The target is a bacterial Asp23/Gls24 family envelope stress response protein.

Target sequence: MNDTIAGNLHVANDVLADMVGNAALECYGVVGMAAPNAADGIAKILPASRLRRGVVVTTTEVGVHVELYVVIEYGTNINTVSQNLVDQVTFALSEYARVPLDGVEVHVQGVKVRK

Starting minibinder sequence: SPEDARIAQIIELIRGLILLIDPFMQRLIKSGGKTEREKRLRKKLIEIAHEVEKSLEEMLKAVKKKKFRKQIKELLKMVRKVIKELYAQ

Predicted complex (target, then binder):
Amino acid sequence: MNDTIAGNLHVANDVLADMVGNAALECYGVVGMAAPNAADGIAKILPASRLRRGVVVTTTEVGVHVELYVVIEYGTNINTVSQNLVDQVTFALSEYARVPLDGVEVHVQGVKVRK
Amino acid sequence: SPEDARIAQIIELIRGLILLIDPFMQRLIKSGGKTEREKRLRKKLIEIAHEVEKSLEEMLKAVKKKKFRKQIKELLKMVRKVIKELYAQ
Repeated sequence: MNDTIAGNLHVANDVLADMVGNAALECYGVVGMAAPNAADGIAKILPASRLRRGVVVTTTEVGVHVELYVVIEYGTNINTVSQNLVDQVTFALSEYARVPLDGVEVHVQGVKVRK
Repeated sequence: SPEDARIAQIIELIRGLILLIDPFMQRLIKSGGKTEREKRLRKKLIEIAHEVEKSLEEMLKAVKKKKFRKQIKELLKMVRKVIKELYAQ
């Protein structure tokens, strides 16, 4: 019983991570997702099949907490891109889907020239 | 009870996930879904919807209270409709 319920929370968090990762790639100035434990300055862009690894979802008593790890396009304003990401994810989760939201954080893992 | 609160929280999270598929699907409908990026998004949404369906089916086997079972069955109907719509694209 408890194993099934815990497994369903894990699946829900993984699905949310995939959806948030895909949404982030649609945002202007975002080149890709990157793993949270990547070394500074050498962040590798995650392949499309592993986007959820660039999003950490934690479910607390308050709600869902989301941390995005991204690579930003060279020449864009990092603060503006980051705030737009926070706003878009916040709107999608709390306003549109009505998911209780603890918070959204964006971590810039690197900057790259988009080819 | 703590177990009931946890089940309710998971049900509401899954409801939100099913609702979140809709804006992505509407974007594909509007754009025509022709680019490689859009084709990958469609494939991913189908995978997501099937993961959600499987999770709900497993929950239905494990959860006993009638009010939660009713909610899980409603969510199953919702995600199955979404799956059908995604395949119709």

All structures and binding effects described here come from computed models of the complex, not from measurements.

What happens if Ile48, in the binder's second helix, is mutated to Ser? The predicted effect is negative, so the starting design remains the baseline, the best design so far. Ile48 rests against the target's Val15 and Met19, whereas the serine variant cannot be placed reliably on the target. A side chain this small may give up that packing without supplying anything in return.

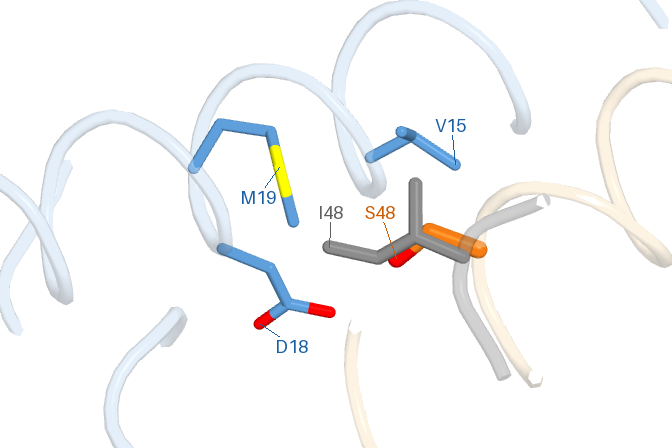
Binder Ile48 to Ser, with the old side chain in gray, the new one in orange, and target Val15, Asp18 and Met19 in blue. Each close-up shows one of several predicted models, with close polar atoms joined by dashes; a bond that most other predictions lack is treated as absent in the text.

How does Arg37 to Lys, earlier in the same helix, compare? Its predicted effect is neutral. Arginine donates a hydrogen bond to the backbone of target Leu25, while lysine forms a salt bridge with target Glu26. One polar contact appears to substitute for the other, and the baseline keeps Arg37.

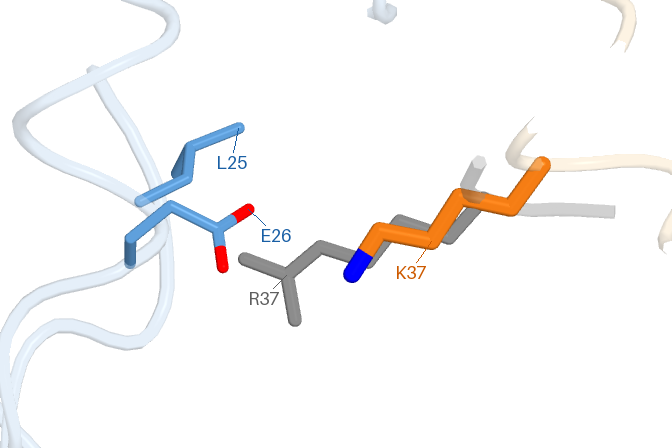
Binder Arg37 to Lys, beside target Leu25 and Glu26.

What does Ile7 to Met do in the binder's first helix? This mutation has a negative predicted effect and is set aside. Ile7 lies against target Ile5, but with methionine the modelled complex becomes uncertain. Both side chains are hydrophobic, so the difference may lie in shape, methionine being longer and more flexible.

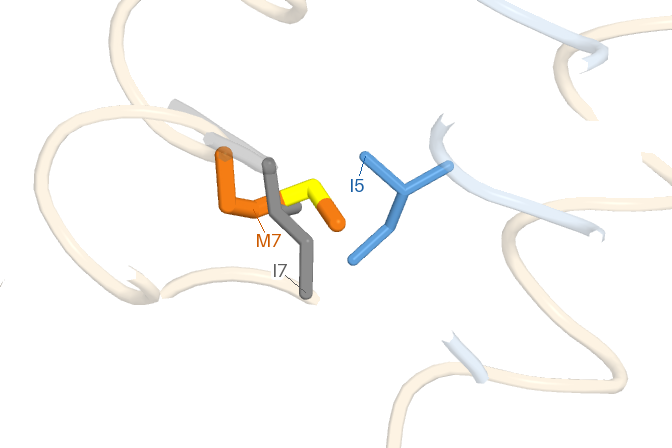
Binder Ile7 to Met, next to target Ile5.

One turn along, what comes of Ile10 to Thr? The prediction is negative. Ile10 sits on a hydrophobic patch formed by target Ile5 and Leu9, and the variant has no dependable binding arrangement. Threonine keeps the branching near the backbone but brings a hydroxyl group, which is probably costly to bury there.

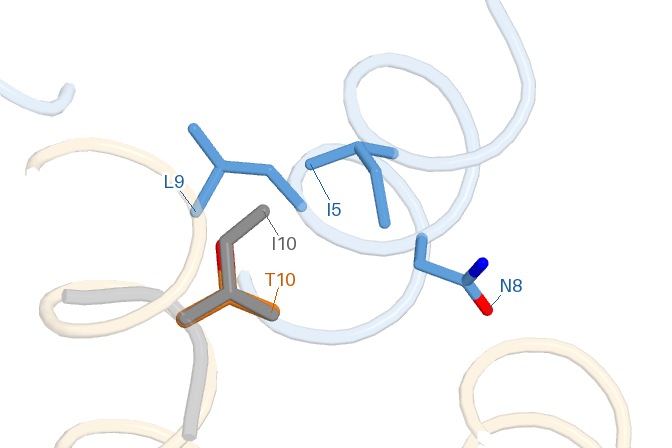
Binder Ile10 to Thr, with target Ile5, Asn8 and Leu9.

What if Gly16, in the middle of the first helix, is mutated to Phe? The predicted effect is strongly negative. Glycine only grazes target Ala97 and Val99, and with phenylalanine the binder's position is unresolved. Sparse contact need not mean spare room: the absence of a side chain may be what lets this helix lie close to the target.

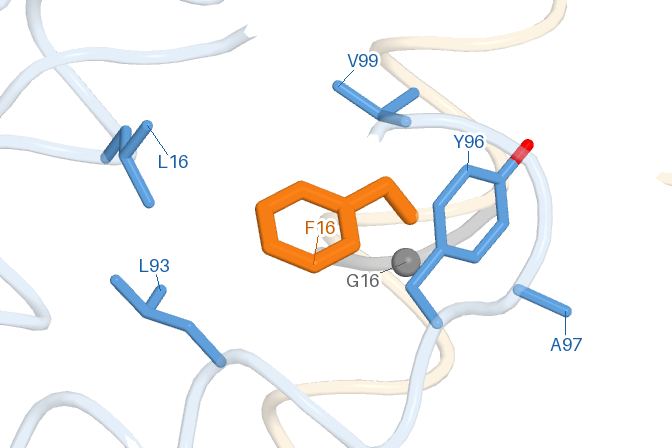
Binder Gly16 to Phe, among target Leu16, Leu93, Tyr96, Ala97 and Val99.

How does the binder respond to Leu13 to Val, also in the first helix? This round comes out strongly negative in the prediction. Leu13 presses against target Ala12, while the valine variant yields no trustworthy complex. Valine is hydrophobic too, but its shorter reach and poorer fit to a helix could both count against it.

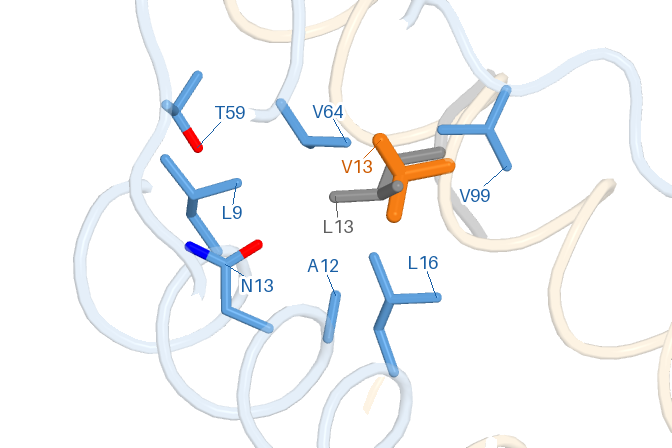
Binder Leu13 to Val, with surrounding target residues including Ala12, Leu16, Thr59 and Val64.

Back at binder position 16, what does Gly16 to Lys bring? It brings a strongly negative predicted effect. Glycine's light touch on target Ala97 and Val99 gives way to a model too uncertain to interpret. Since a flexible, charged chain fares as poorly as an aromatic ring, bulk is the likely shared problem.

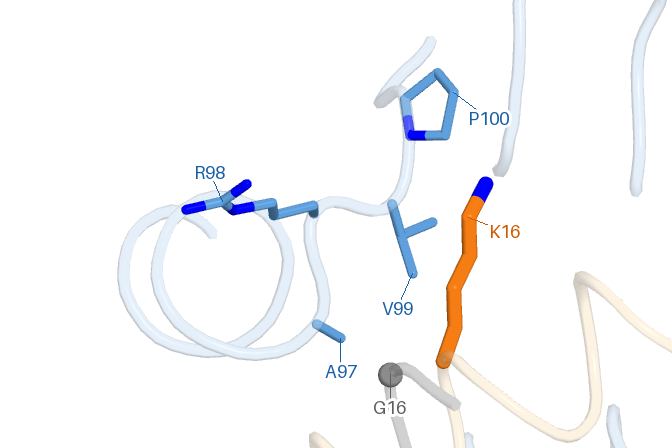
Binder Gly16 to Lys, near target Ala97, Arg98, Val99 and Pro100.

What follows from Pro23 to Ile, later in the first helix? The effect on predicted binding is negative. Proline's ring leans on target Tyr96, and the isoleucine variant cannot be positioned with confidence. A branched side chain may fit that spot less well, or may alter the local shape of the helix.

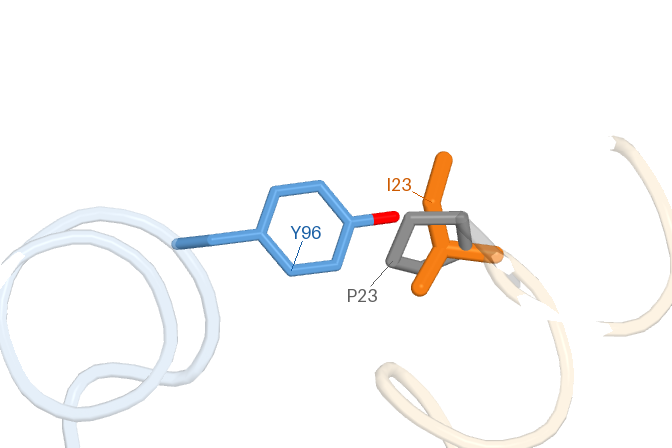
Binder Pro23 to Ile, beside target Tyr96.

And what about Pro23 to Gln? Here the predicted effect is neutral, and the baseline retains proline. Glutamine still packs against target Tyr96, so that contact does not require a ring. Binder Leu45 gains contact with target Met19 as binder Leu20 loses it. The hydrogen bond from binder Asp22 to target Tyr96 also disappears, as does the packing of binder Arg27 on target Glu26, apparently at little net cost.

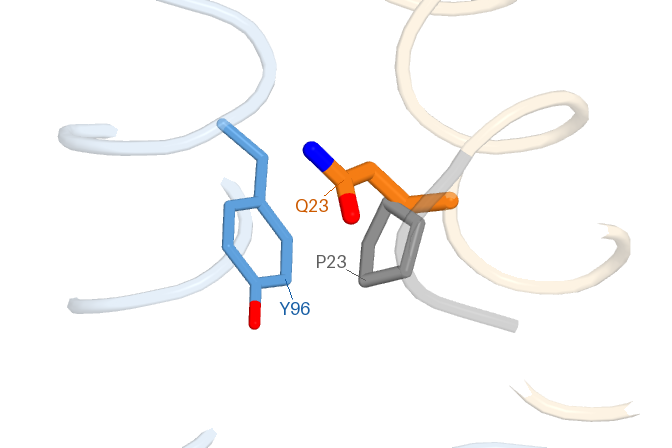
Binder Pro23 to Gln, beside target Tyr96.

In the second helix, how does Met59 to Asn fare? The predicted effect is negative. Met59 lies along target Asn8, and no reliable complex emerges once it is replaced. Although that partner is polar, the shorter asparagine may be unable to cover the surface that methionine reaches.

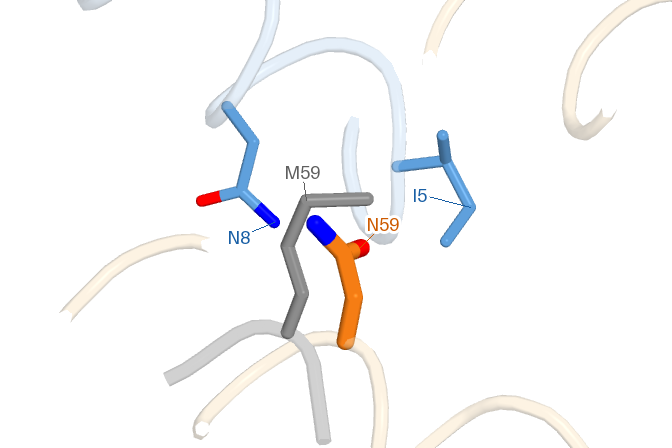
Binder Met59 to Asn, with target Ile5 and Asn8.

What is the result of Leu13 to Asn in the first helix? It is predicted to be strongly negative. Where the leucine design has a defined contact with target Ala12, the variant has no clear placement. Asparagine roughly resembles leucine in outline, which suggests that its polar amide is poorly suited to this largely nonpolar site.

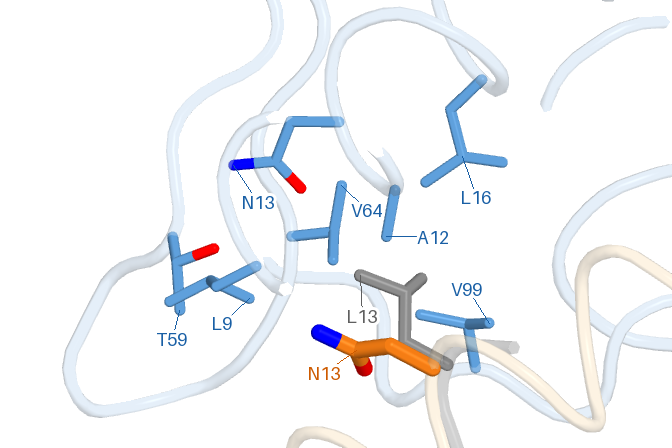
Binder Leu13 to Asn, among target residues including Leu9, Ala12, Val64 and Val99.

Where does Leu13 to Thr leave the design? The predicted effect is again strongly negative, and Leu13 stays. The model is too doubtful to show what becomes of the contact with target Ala12. Valine, asparagine and threonine are all smaller than leucine, so lost hydrophobic volume is a plausible common explanation.

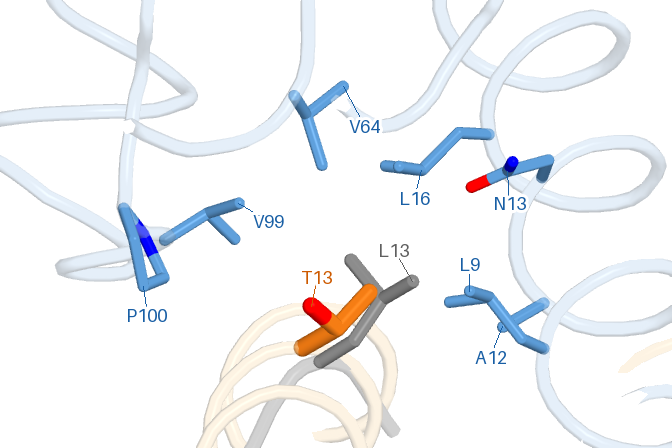
Binder Leu13 to Thr, among target residues including Ala12, Leu16, Val64 and Val99.

One turn farther along that helix, what does Leu17 to Ala do? The predicted effect is strongly positive, and this variant becomes the baseline. Leucine contacts target Ala12, Val15 and Leu16, while alanine keeps only Val15 and Leu16. Around it, binder Ile10 now reaches target Asn8, binder Leu13 meets target Leu16, and binder Leu45 meets target Met19, though binder Ile7 leaves target Ile5. Leucine may have been propping the surfaces apart, with the small, helix-friendly alanine letting its neighbors settle in.

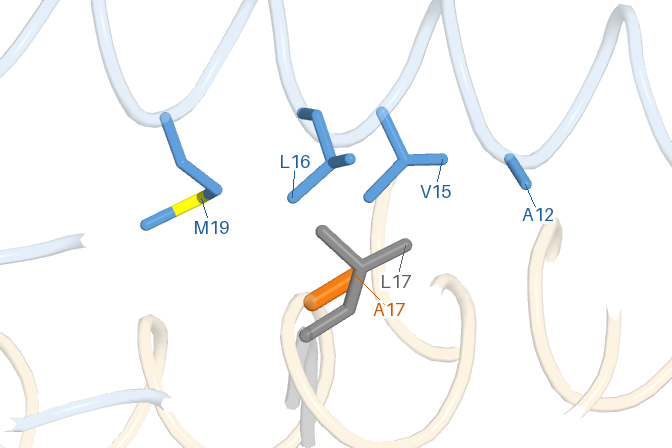
Binder Leu17 to Ala, facing target Ala12, Val15, Leu16 and Met19.

With Ala17 in place, what comes of Arg6 to Lys near the start of the binder? The prediction is neutral, so arginine is kept. Arg6 just brushes target Ile5 and Ala6, while lysine packs against Ile5. The positive charge is preserved, and a modest shift at the edge of the interface seems to matter little.

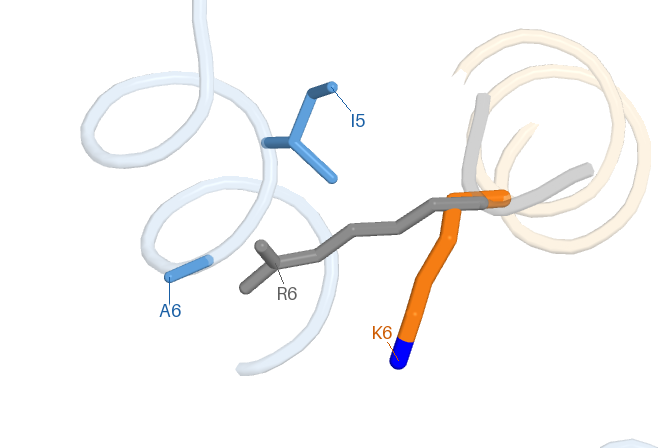
Binder Arg6 to Lys, near target Ile5 and Ala6.

How does Ile48 to Glu play out in the second helix? Its predicted effect is negative, leaving the baseline as it is. Glutamate keeps isoleucine's contacts with target Val15, Asp18 and Met19 and adds a salt bridge to target Arg52, but it also sits near the like charge of Asp18. Elsewhere, binder Gln9 loses its hydrogen bond to the backbone of target Thr60, and binder Leu13 parts from target Ala12 and Val64. Those losses may outweigh the new bridge.

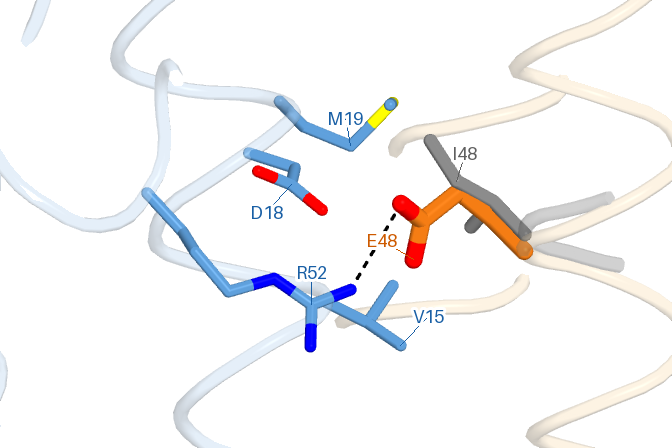
Binder Ile48 to Glu, with target Val15, Asp18, Met19 and Arg52.

What happens with Ile10 to Val in the first helix? This round has a positive predicted effect, and Val10 joins Ala17 in the baseline. Valine holds on to target Asn8 and Leu9 but releases target Ile5, which binder Ile7 picks up again. A slightly smaller hydrophobic group seems to fit well here. The contrast with the similarly shaped threonine points to polarity, although that mutation was made before Ala17 was present.

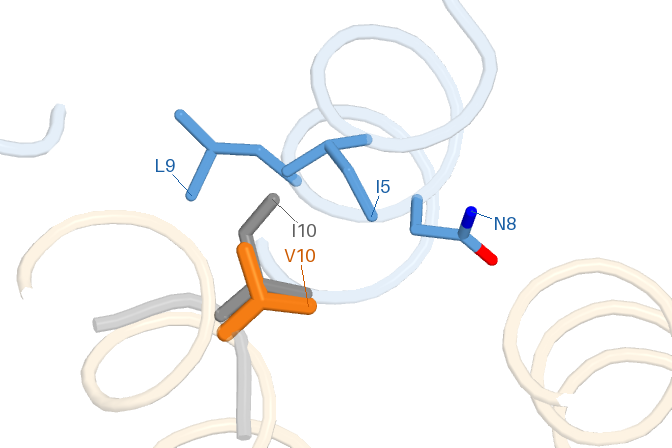
Binder Ile10 to Val, with target Ile5, Asn8 and Leu9.

What does Arg6 to Lys do on this updated baseline? Once more the predicted effect is neutral, and the mutation is not carried forward. Arginine now rests on both target Ile5 and Ala6, whereas lysine contacts only Ile5. The touch on Ala6 therefore appears to contribute little.

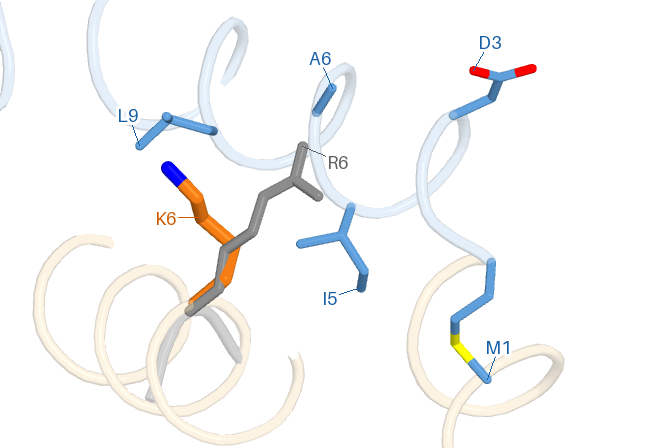
Binder Arg6 to Lys, near target Met1, Asp3, Ile5, Ala6 and Leu9.

Returning to the second helix, how does Ile48 to Asp turn out? The predicted effect is positive, and Asp48 enters the baseline. Aspartate keeps contact with target Val15 and Asp18, gives up Met19, and forms a salt bridge with target Arg52. Binder Leu20 gains target Tyr96 and binder Met59 gains target Ile5, while binder Ile7 and Glu51 lose their packing on target Ile5 and Val11, respectively.

Glutamate has the same bridge and the same closeness to target Asp18, so charge alone cannot explain the gain. The shorter aspartate may supply a bridge that serine cannot, without the disturbance around binder Gln9 and Leu13 seen with glutamate. This reading is tentative, because each mutation was made on a different baseline.

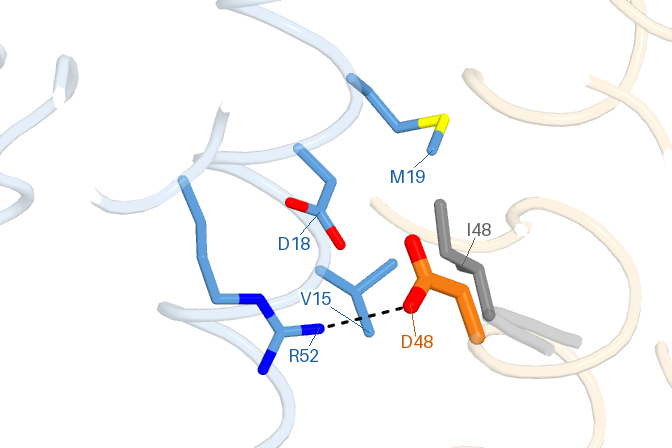
Binder Ile48 to Asp, with target Val15, Asp18, Met19 and Arg52.

One turn away, what is the effect of Glu51 to Asp? It is neutral in the prediction, so Glu51 remains. Glutamate forms a salt bridge with target Arg52, whereas aspartate only skims target Val11, and binder Ile7 regains target Ile5. The lost bridge may be dispensable because binder Asp48 already pairs with the same arginine.

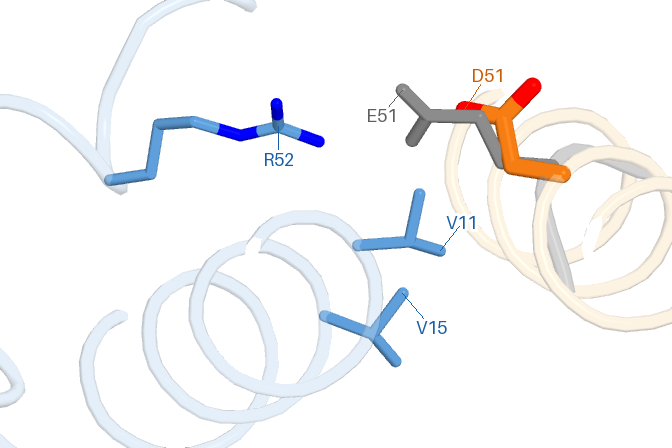
Binder Glu51 to Asp, near target Val11, Val15 and Arg52.

The best design overall combines Ile10 to Val, Leu17 to Ala and Ile48 to Asp. Relative to the start, the predicted effect is strongly positive, and the interface is modelled with confidence.

Final minibinder sequence: SPEDARIAQVIELIRGAILLIDPFMQRLIKSGGKTEREKRLRKKLIEDAHEVEKSLEEMLKAVKKKKFRKQIKELLKMVRKVIKELYAQ

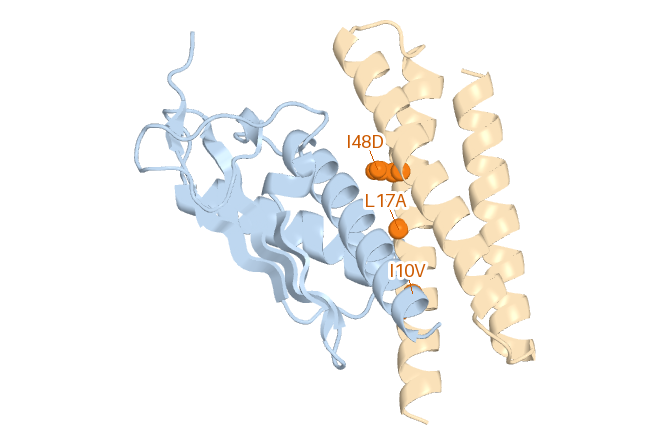
The whole final complex, with the target in pale blue, the binder in pale orange, and binder Val10, Ala17 and Asp48 as orange spheres.

Against this target, the predictions favor a closely fitting first helix with carefully sized nonpolar side chains. Binder Leu13 reaches target Thr59, Val64 and Val99 in the final model, and every smaller replacement tried is strongly unfavorable. Nearby binder positions prefer less bulk: valine at 10 against target Asn8 and Leu9, alanine at 17 against target Val15 and Leu16, and glycine at 16. Binder Leu20 and Phe24 help cover target Met19, though neither was varied, and either proline or glutamine at binder position 23 can meet target Tyr96.

On the second helix, the predictions favor a short acidic side chain at 48 to pair with target Arg52, and methionine at 59 over target Ile5 and Asn8. Swaps that preserve charge at binder positions 6, 37 and 51 make little difference. The binder choices to avoid, according to these models, are bulky residues at 16 and 17, smaller or polar ones at 13, methionine at 7, threonine at 10, isoleucine at 23, serine or glutamate at 48, and asparagine at 59.